# Tuning a helical minibinder against a carbonic anhydrase

The target, a carbonic anhydrase from Rhodospirillales: MGMLAAAPGLARAADYGRIDAFLVNCMDPRIVIASHRYMQAAGLAEGRYSQFVMAGGPLAVIADSFADWRKTFWDNLGATIQLHNIHRVVALSHRDCGAVRIAFGPEAVATPELETARHALLLGQFRQAVLAAHPTLTVETGIMALDGSVQAVV

The starting 82-residue minibinder: QSKIEILKEQIEIYMNRDAPVMAKKEYLRQLLREDEENGSLSDEEKETVREMLRALSKINDALDDIIMPLYLMLIAEEKAQQ

The two are predicted to dock like this:
């Protein structure tokens, strides 16, 4: 995946302008509608954010269990910066995440407090990785409960 | 300075120490991916890179073992202030 640049003499690729944000979250079917509603409540309705969906969402960028997916994530982030002029990354993990249990085992998330701490660590690492690669972006991180509510994390 | 502010500062300190370790791991992984595509590394170089990745993972694990209790303490303090 590379830059979508027009060849000389051809029309330019669609110019979306700045569409505000890039959502990174999980493919879990229980949070699909809730994720859209969360973005709407933030003023980012349909057409106002681009999206990268992967099992484990932002946590899969960090967890060693999913290392093979990292290049794809970084290429898509580069593409949405270039194509859509995003300056804002919204990274949402979610509660009861199968990918986290696979990567760290069920004991690592055995209580709500352990789950929150593990997600916060991984989301913080995700934020630092994105900012190291693209220091002009902002990165918001949060944990979505299955009811759609989001707990912001540091 | 409140307990919550102190805990957040401590988490930031160790997260900042963790960041270059994670960046180096990603660079080394990139070298191995490039080798799979074009044979850029000898067998000896590949094994050296893998040894470095294992060592960096131990450092990352140790830092995570510091950061996790800090997050647990922060969560507990935030609940106590509700």
């Amino acid at each position: 995946m590379g830059m979508l640049a027009a060849a000389p003499g051809l029309a330019r690729a669609a110019d979306y302008g700045r569409i505000d944000a890039f959502l990174v979250n999980c493919m879990d079917p229980r949070i699909v509608i809730a994720s859209h509603r969360y973005m709407q409540a933030a003023g980012l309705a349909e057409g106002r954010y681009s999206q990268f969906v992967m099992a484990g969402g932002p946590l899969a960028v960090i967890a060693d269990s999913f290392a093979d997916w990292r290049k794809t994530f970084w290429d898509n982030l580069g593409a949405t910066i270039q194509l859509h002029n995003i300056h804002r990354v919204v990274a949402l993990s979610h509660r009861d995440c199968g990918a986290v249990r696979i990567a760290f085992g069920p004991e690592a998330v055995a209580t709500p407090e352990l789950e929150t701490a593990r997600h916060a660590l991984l989301l913080g690492q995700f934020r630092q990785a994105v900012l190291a690669a693209h220091p002009t972006l902002t990165v918001e991180t949060g944990i979505m409960a299955l009811d759609g509510s989001v707990q912001a994390v540091v | 300075q409140s307990k919550i502010e102190i805990l957040k500062e401590q988490i930031e300190i160790y997260m900042n120490r963790d960041a270059p370790v994670m960046a180096k791991k990603e660079y080394l992984r990139q070298l191995l991916r490039e080798d799979e595509e074009n044979g850029s590394l000898s067998d000896e170089e590949k094994e050296t890179v893998r040894e470095m990745l294992r060592a960096l993972s131990k450092i990352n694990d140790a830092l995570d073992d510091i950061i996790m209790p800090l997050y647990l303490m922060l969560i507990a303090e935030e609940k106590a202030q509700q």

The site was mostly helical. The binder's second helix laid Ile67, Met68, Tyr71, Leu72 and Ile75 along the target's Glu113 to Leu121 stretch, including the small side chains of Ala117 and Ala120. Its first helix reached the target's Gln125 and Gln128, and a patch around Ile62, Asp64 and Arg70.

All structures and outcomes here were computed, and none was measured. Each variant was compared with its parent, the best design up to that point.

1. Applied to the starting design, Ala19Ser, Asp64Leu and Met68Val strongly disfavored predicted binding. Leu64 could not make the aspartate's hydrogen bond to target Gln125. Met68 had packed against target Ala117, Arg118 and Leu121, whereas the shorter valine only grazed Ala117 and Leu121. Either loss could have mattered.

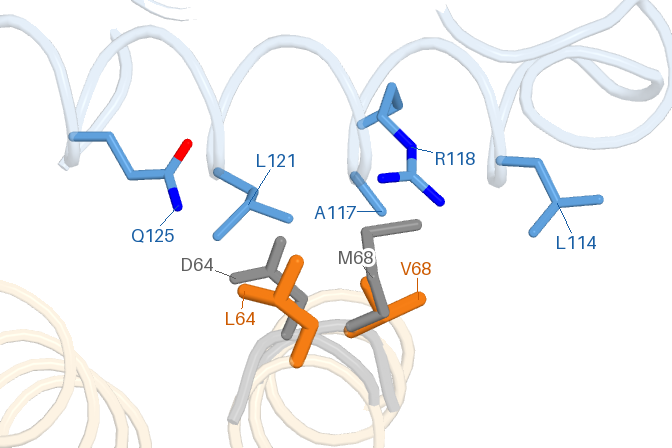
Met68Val and Asp64Leu near target Ala117, Leu121 and Gln125, with old side chains gray, new ones orange and target residues blue. The close-ups each come from a single predicted structure, whose polar contacts are dashed; the text follows the consensus of the predictions, so the two can differ.

2. With Met68Trp and Lys79Arg, the modeled association seemed to deteriorate. Arg79 kept the salt bridge to target Glu113. The tryptophan touched target Leu114 and Leu121 but lost Ala117 and Arg118, suggesting that its rigid rings fitted less well than methionine's flexible chain.

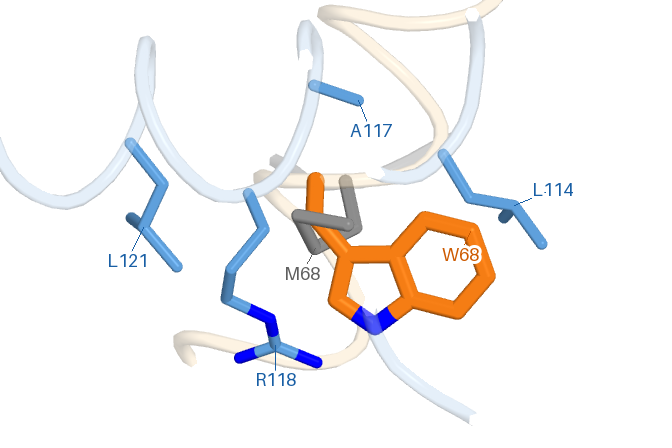
Met68Trp beside target Leu114, Ala117, Arg118 and Leu121.

3. The bottom line on Tyr71Met and Leu72Glu was essentially unchanged predicted binding. Met71 still covered target Ala117, Ala120 and Leu121, without tyrosine's hydrogen bonds to the backbone of Ala120 and Val154. Glu72 kept only target Leu114, losing Glu113 and Ala117. Those lost contacts seemed dispensable here.

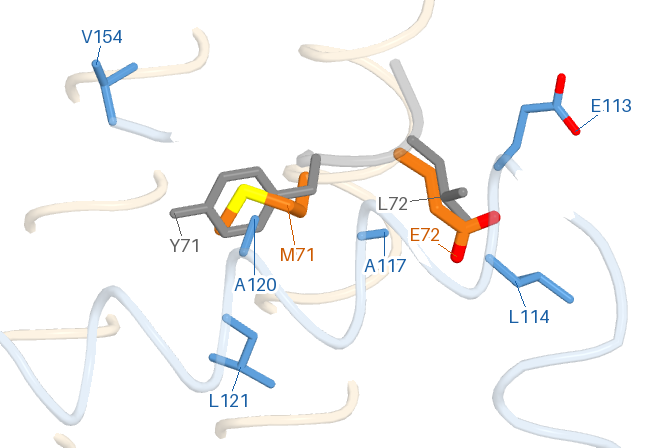
Tyr71Met and Leu72Glu near target Leu114, Ala117, Ala120 and Leu121.

4. Put simply, Ser2Thr, Ala62Ser and Leu63Tyr left the binder predicted to stick much as before. None of these positions, one in a loop and two on the second helix, held a steady contact with the target before or after.

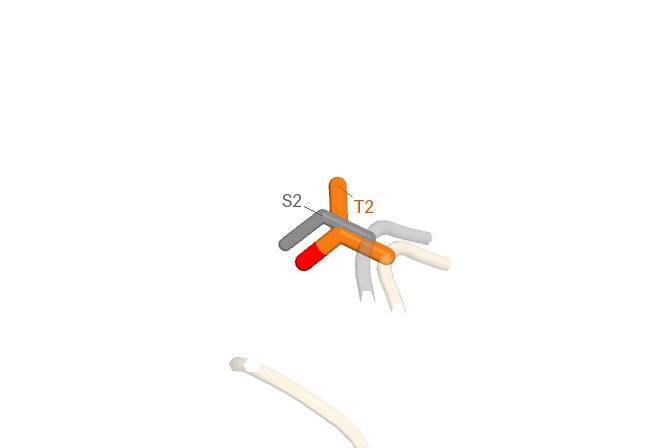
Ser2Thr, with no target residue near enough to draw.

5. Carrying Glu26Gln, Met68Tyr and Tyr71Met, the binder was predicted to bind far worse than the parent. Gln26 traded a salt bridge with target Arg70 for contact with Trp74. Positions 68 and 71 both lost target Leu121, and uncovering that hydrophobic side chain may have been costly.

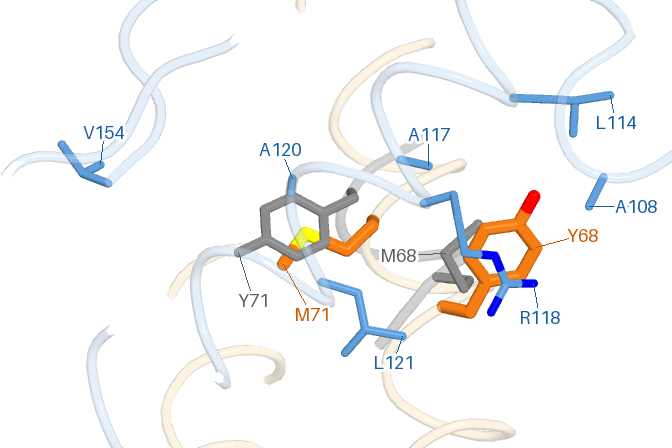
Tyr71Met and Met68Tyr near target Ala117, Arg118, Ala120 and Leu121.

6. Modeled next were Met22Val and Leu72Met, which appeared to impair binding. Met72 preserved leucine's contacts with target Glu113, Leu114 and Ala117. Val22 kept target Gln125 but exchanged Ile62 for Ala129, and binder Asn16 lost its hydrogen bond to Gln128. Despite some new packing elsewhere, the shortened residue 22 was the likelier cause.

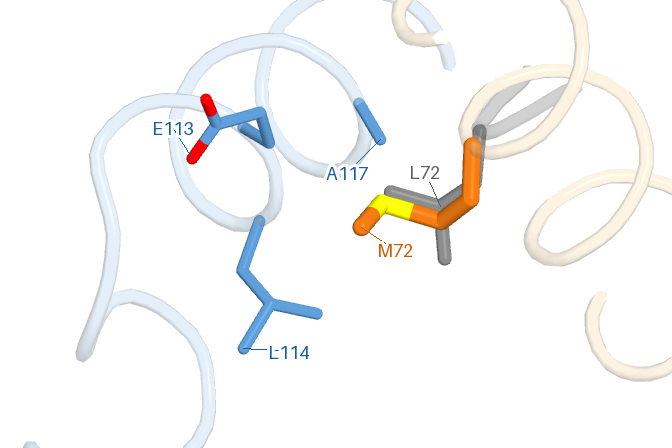
Leu72Met beside target Glu113, Leu114 and Ala117.

7. Applied to the parent, Asp18Tyr, Glu26Asp and Met68Tyr were roughly neutral for predicted binding. Asp26 no longer reached target Arg70, Tyr68 again missed Leu121, and binder Lys25 lost its salt bridge to target Asp64. Tyr18, however, kept a hydrogen bond to target Gln125 and added packing on Leu121, Gln125 and Gln128, perhaps compensating.

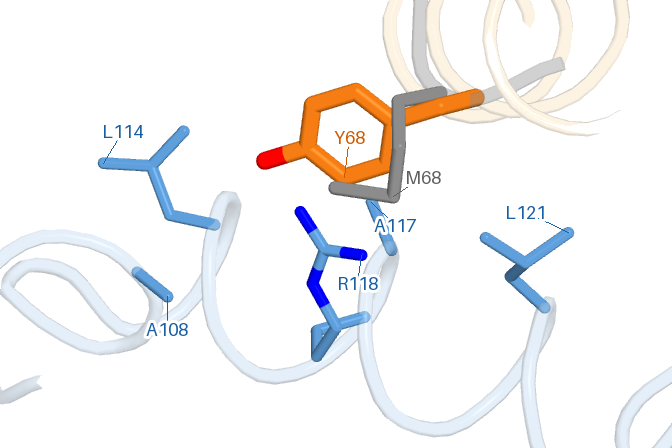
Met68Tyr beside target Leu114, Ala117, Arg118 and Leu121.

8. With Ser57Leu, Met68Phe and Tyr71Val, the predicted association deteriorated sharply. Residue 57 only brushed target Asp64 either way. Phe68 gained target Leu114 but lost Leu121, while Val71 retained only Ala117 and made no hydrogen bonds. Binder Met15 picked up Leu121, apparently too little to offset the thinner packing along the second helix.

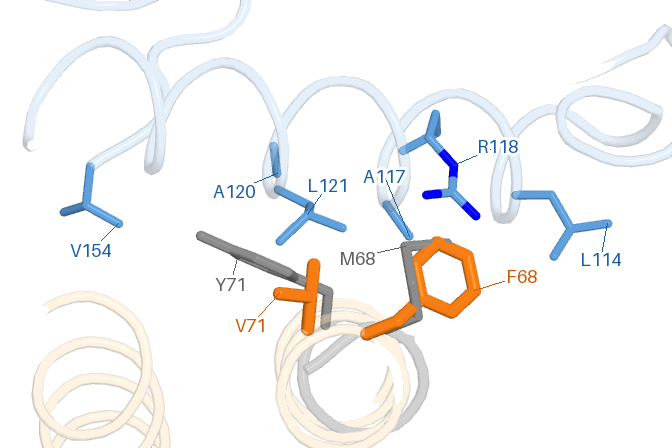
Met68Phe and Tyr71Val near target Ala117, Arg118, Ala120 and Leu121.

9. For Tyr71Val and Ile75Thr, the bottom line was poorer predicted binding. Val71 again reached only target Ala117. The smaller, more polar Thr75 let go of target Thr116 and Ala117, and binder Lys79 lost its salt bridge to Glu113. Shrinking two side chains a turn apart probably loosened this end of the helix.

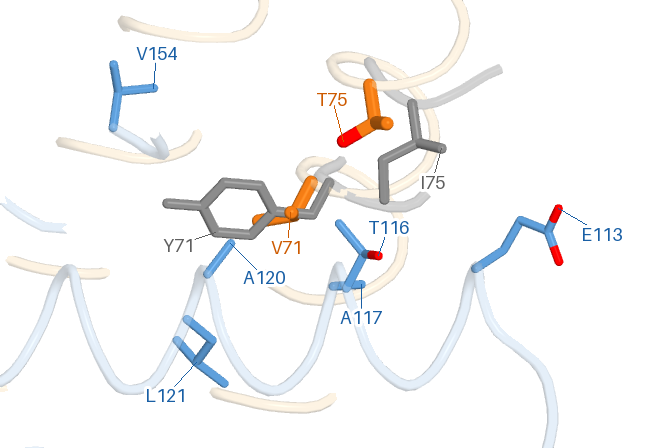
Tyr71Val and Ile75Thr near target Thr116, Ala117, Ala120 and Leu121.

10. In short, Met15Gln, Leu74Tyr and Ile75Val made the binder stick far less tightly in the model. Met15 had packed on target Gly124, Gln125 and Gln128, but the polar glutamine only skimmed that area. Tyr74 packed on target Val154, and Val75 swapped Ala117 for Glu113. The binder also shifted, breaking the links from its Asn16 and Lys25, so blame was hard to assign.

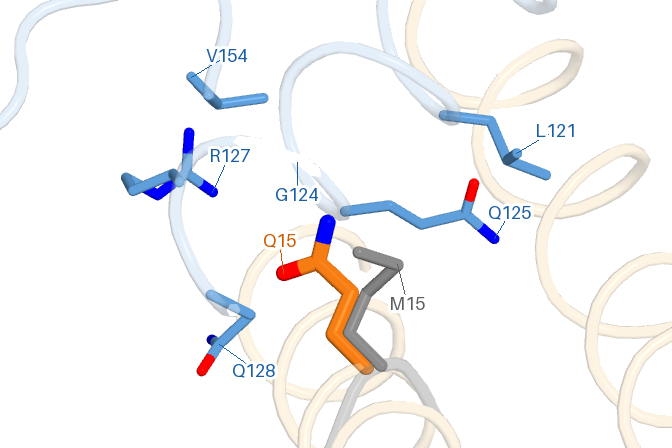
Met15Gln near target Gly124, Gln125, Arg127 and Gln128.

11. Carrying Arg29Tyr and Ile67Trp, the binder was expected to bind like the parent. Tyr29 gave up a salt bridge with target Asp64 but removed a positive charge beside Arg70, packing on Ala67 and Arg70 instead. Trp67 added target Ala120, while binder Tyr71 lost Leu121 and its hydrogen bond to Val154. Gains and losses may have canceled.

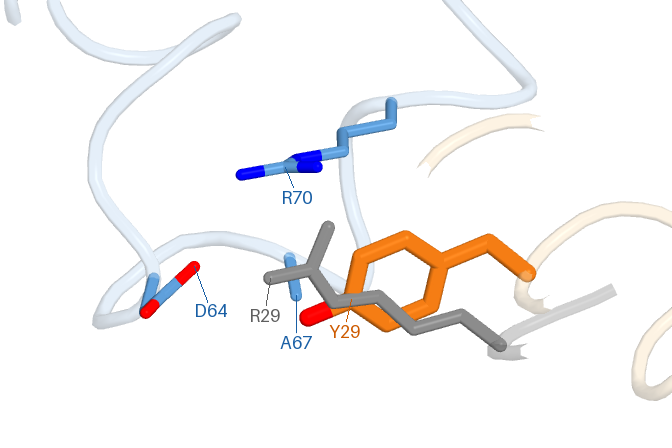
Arg29Tyr beside target Asp64, Ala67 and Arg70.

12. Modeled together, Lys8Asp, Asn60Pro and Leu74His appeared to impair binding severely. The variant could not be placed reliably on the target, so its contacts offered no explanation. Lys8 had packed on target Val154, and the other two had been marginal contacts. A proline within the second helix could have disrupted its backbone hydrogen bonding.

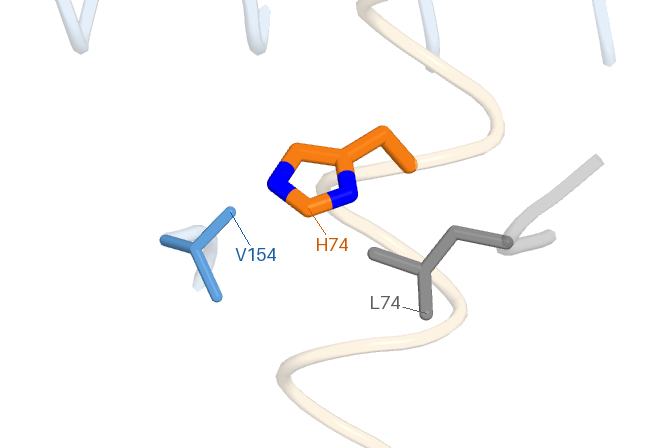
Leu74His near target Val154, with the variant laid onto the parent's pose.

13. Applied to the parent, Met15Arg, Glu26Ser and Lys79Leu disfavored predicted binding. Arg15 gained a hydrogen bond to the backbone of target Val154, but lost Gln125 and brought a positive charge close to Arg127. Ser26 and Leu79 gave up the salt bridges to target Arg70 and Glu113. Poorer charge matching was a plausible cause.

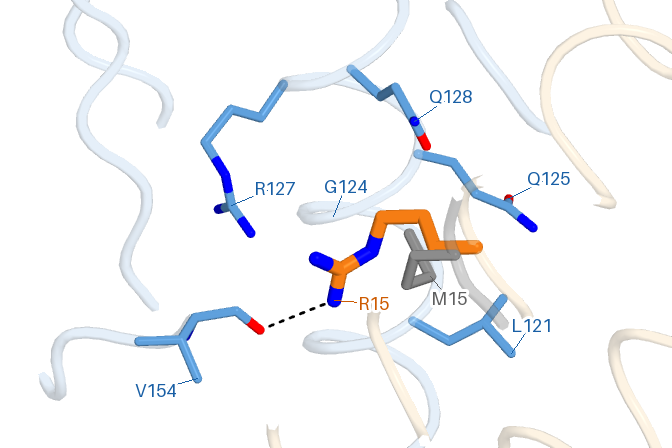
Met15Arg near target Gly124, Arg127, Gln128 and Val154.

14. With Arg29Phe and Met68Ile, the predicted association improved, and this variant became the parent. Phe29 packed on target Asp64 and Ala67, giving up a salt bridge but ending the like-charge pairing with Arg70. Unlike valine or the aromatics, Ile68 kept all of methionine's partners: target Ala117, Arg118 and Leu121. Charge relief and a less flexible hydrophobic side chain could both have helped.

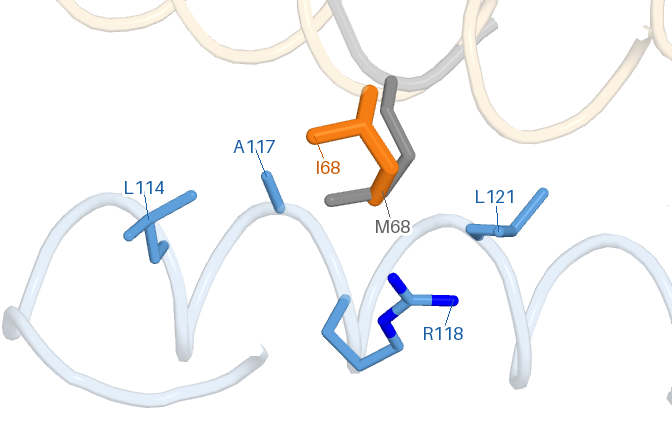
Met68Ile beside target Leu114, Ala117, Arg118 and Leu121.

15. The bottom line on Phe29Ala and Lys79Arg was little change in predicted binding. Ala29 lost the packing on target Asp64 and Ala67, while Arg79 kept the Glu113 salt bridge and added packing there. Unless that compensated, the phenyl ring contributed little, and the previous gain came more from removing Arg29 or adding Ile68.

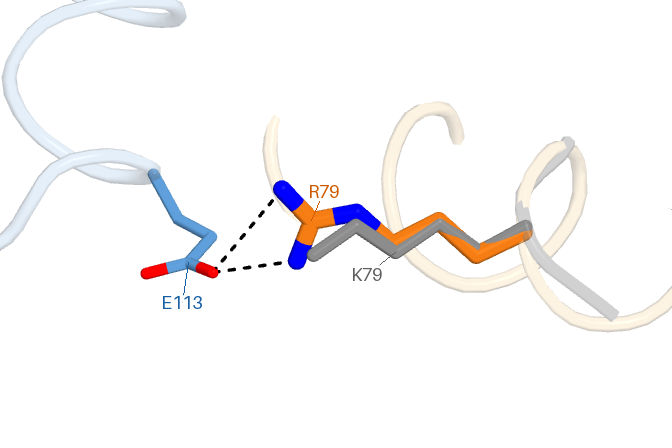
Lys79Arg beside target Glu113.

16. Put simply, Ser2Thr, Met22Val and Glu26Phe left the binder predicted to stick far less tightly. No dependable bound arrangement emerged, leaving no new contacts to interpret. In the parent, Met22 had packed on target Ile62 and Gln125, and Glu26 had paired with Arg70. Val22 had now appeared in two setbacks, though never alone.

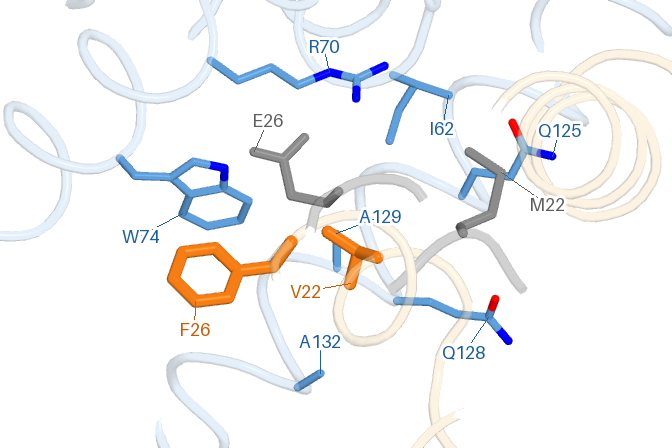
Glu26Phe and Met22Val near target Ile62, Arg70 and Gln125, with the variant laid onto the parent's pose.

17. Carrying Ala19Ser and Glu26Gln, the binder was predicted to bind about as well as the parent. Residue 19 still only grazed target Gln128. The neutral Gln26 rested against target Arg70 without a salt bridge, suggesting that this position did not need its charge.

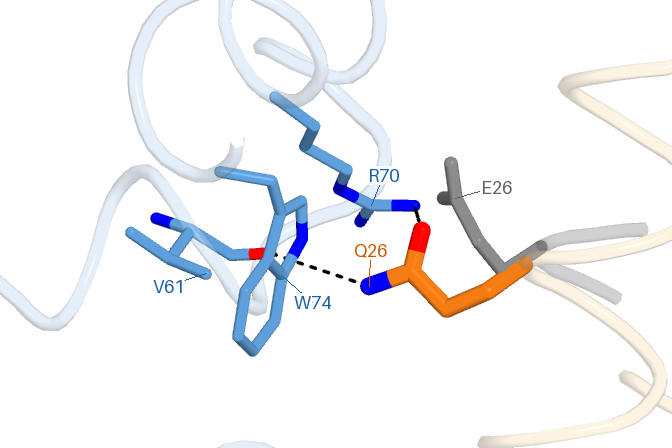
Glu26Gln near target Val61, Arg70 and Trp74.

18. Modeled together, Asp18Gly, Glu26Phe and Glu36Arg appeared to enhance binding, and all were kept. Gly18 lost the hydrogen bond to target Gln125. Phe26 replaced its salt bridge with packing on target Ile62 and Arg70, a surface suited to an aromatic ring. Arg36, where glutamate had made no steady contact, paired with target Asp68. Binder Arg33 also engaged target Asp68 and Lys71, and binder Asp64 switched from target Gln125 to a salt bridge with Arg118. No substitution could be credited alone, but Phe26 was evidently workable here, with Met22 retained.

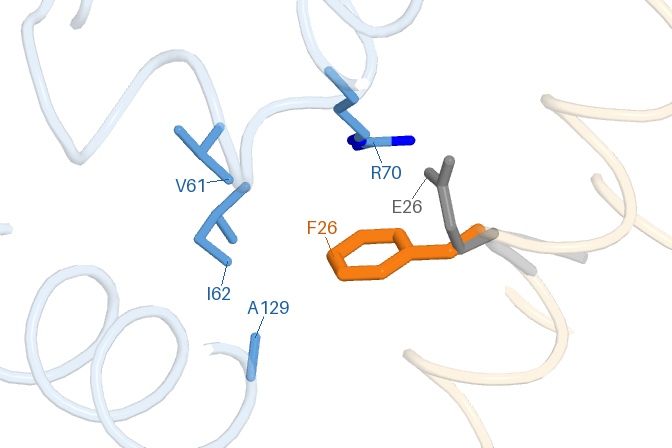
Glu26Phe beside target Val61, Ile62, Arg70 and Ala129.

Variant 18 was the best overall, with a confidently modeled interface and far better predicted binding than the start. It carried Asp18Gly, Glu26Phe, Arg29Phe, Glu36Arg and Met68Ile.

The final sequence: QSKIEILKEQIEIYMNRGAPVMAKKFYLFQLLREDRENGSLSDEEKETVREMLRALSKINDALDDIIIPLYLMLIAEEKAQQ

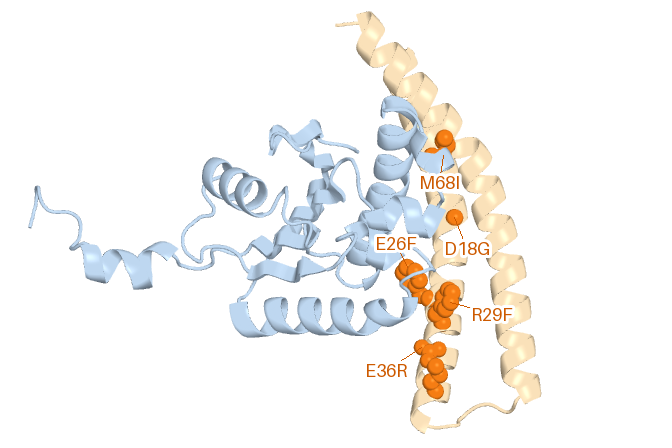
The final complex, with the target pale blue, the binder pale orange and the changed side chains as orange spheres.

What did this target want? Because substitutions always came in groups, each preference is an inference. On the binder's second helix, the predictions favored hydrophobic cover over target Ala117 and Leu121: isoleucine at 68 and 75, and a side chain with the reach of tyrosine or methionine at 71. Position 72 seemed more forgiving. Asp64 and a positive residue at 79 matched target Arg118 and Glu113.

On the first helix, they favored keeping methionine at 15 and 22, an uncharged residue at 29, and Phe26 together with Arg36, facing target Ile62, Arg70 and Asp68. Binder Asn16 and Lys25 supplied polar links to target Gln128 and Asp64.

The predictions argued against valine at 22, 68 or 71, smaller residues at 75, polar residues at 15, and probably proline within the second helix. Aromatics at 68 never did better than break even.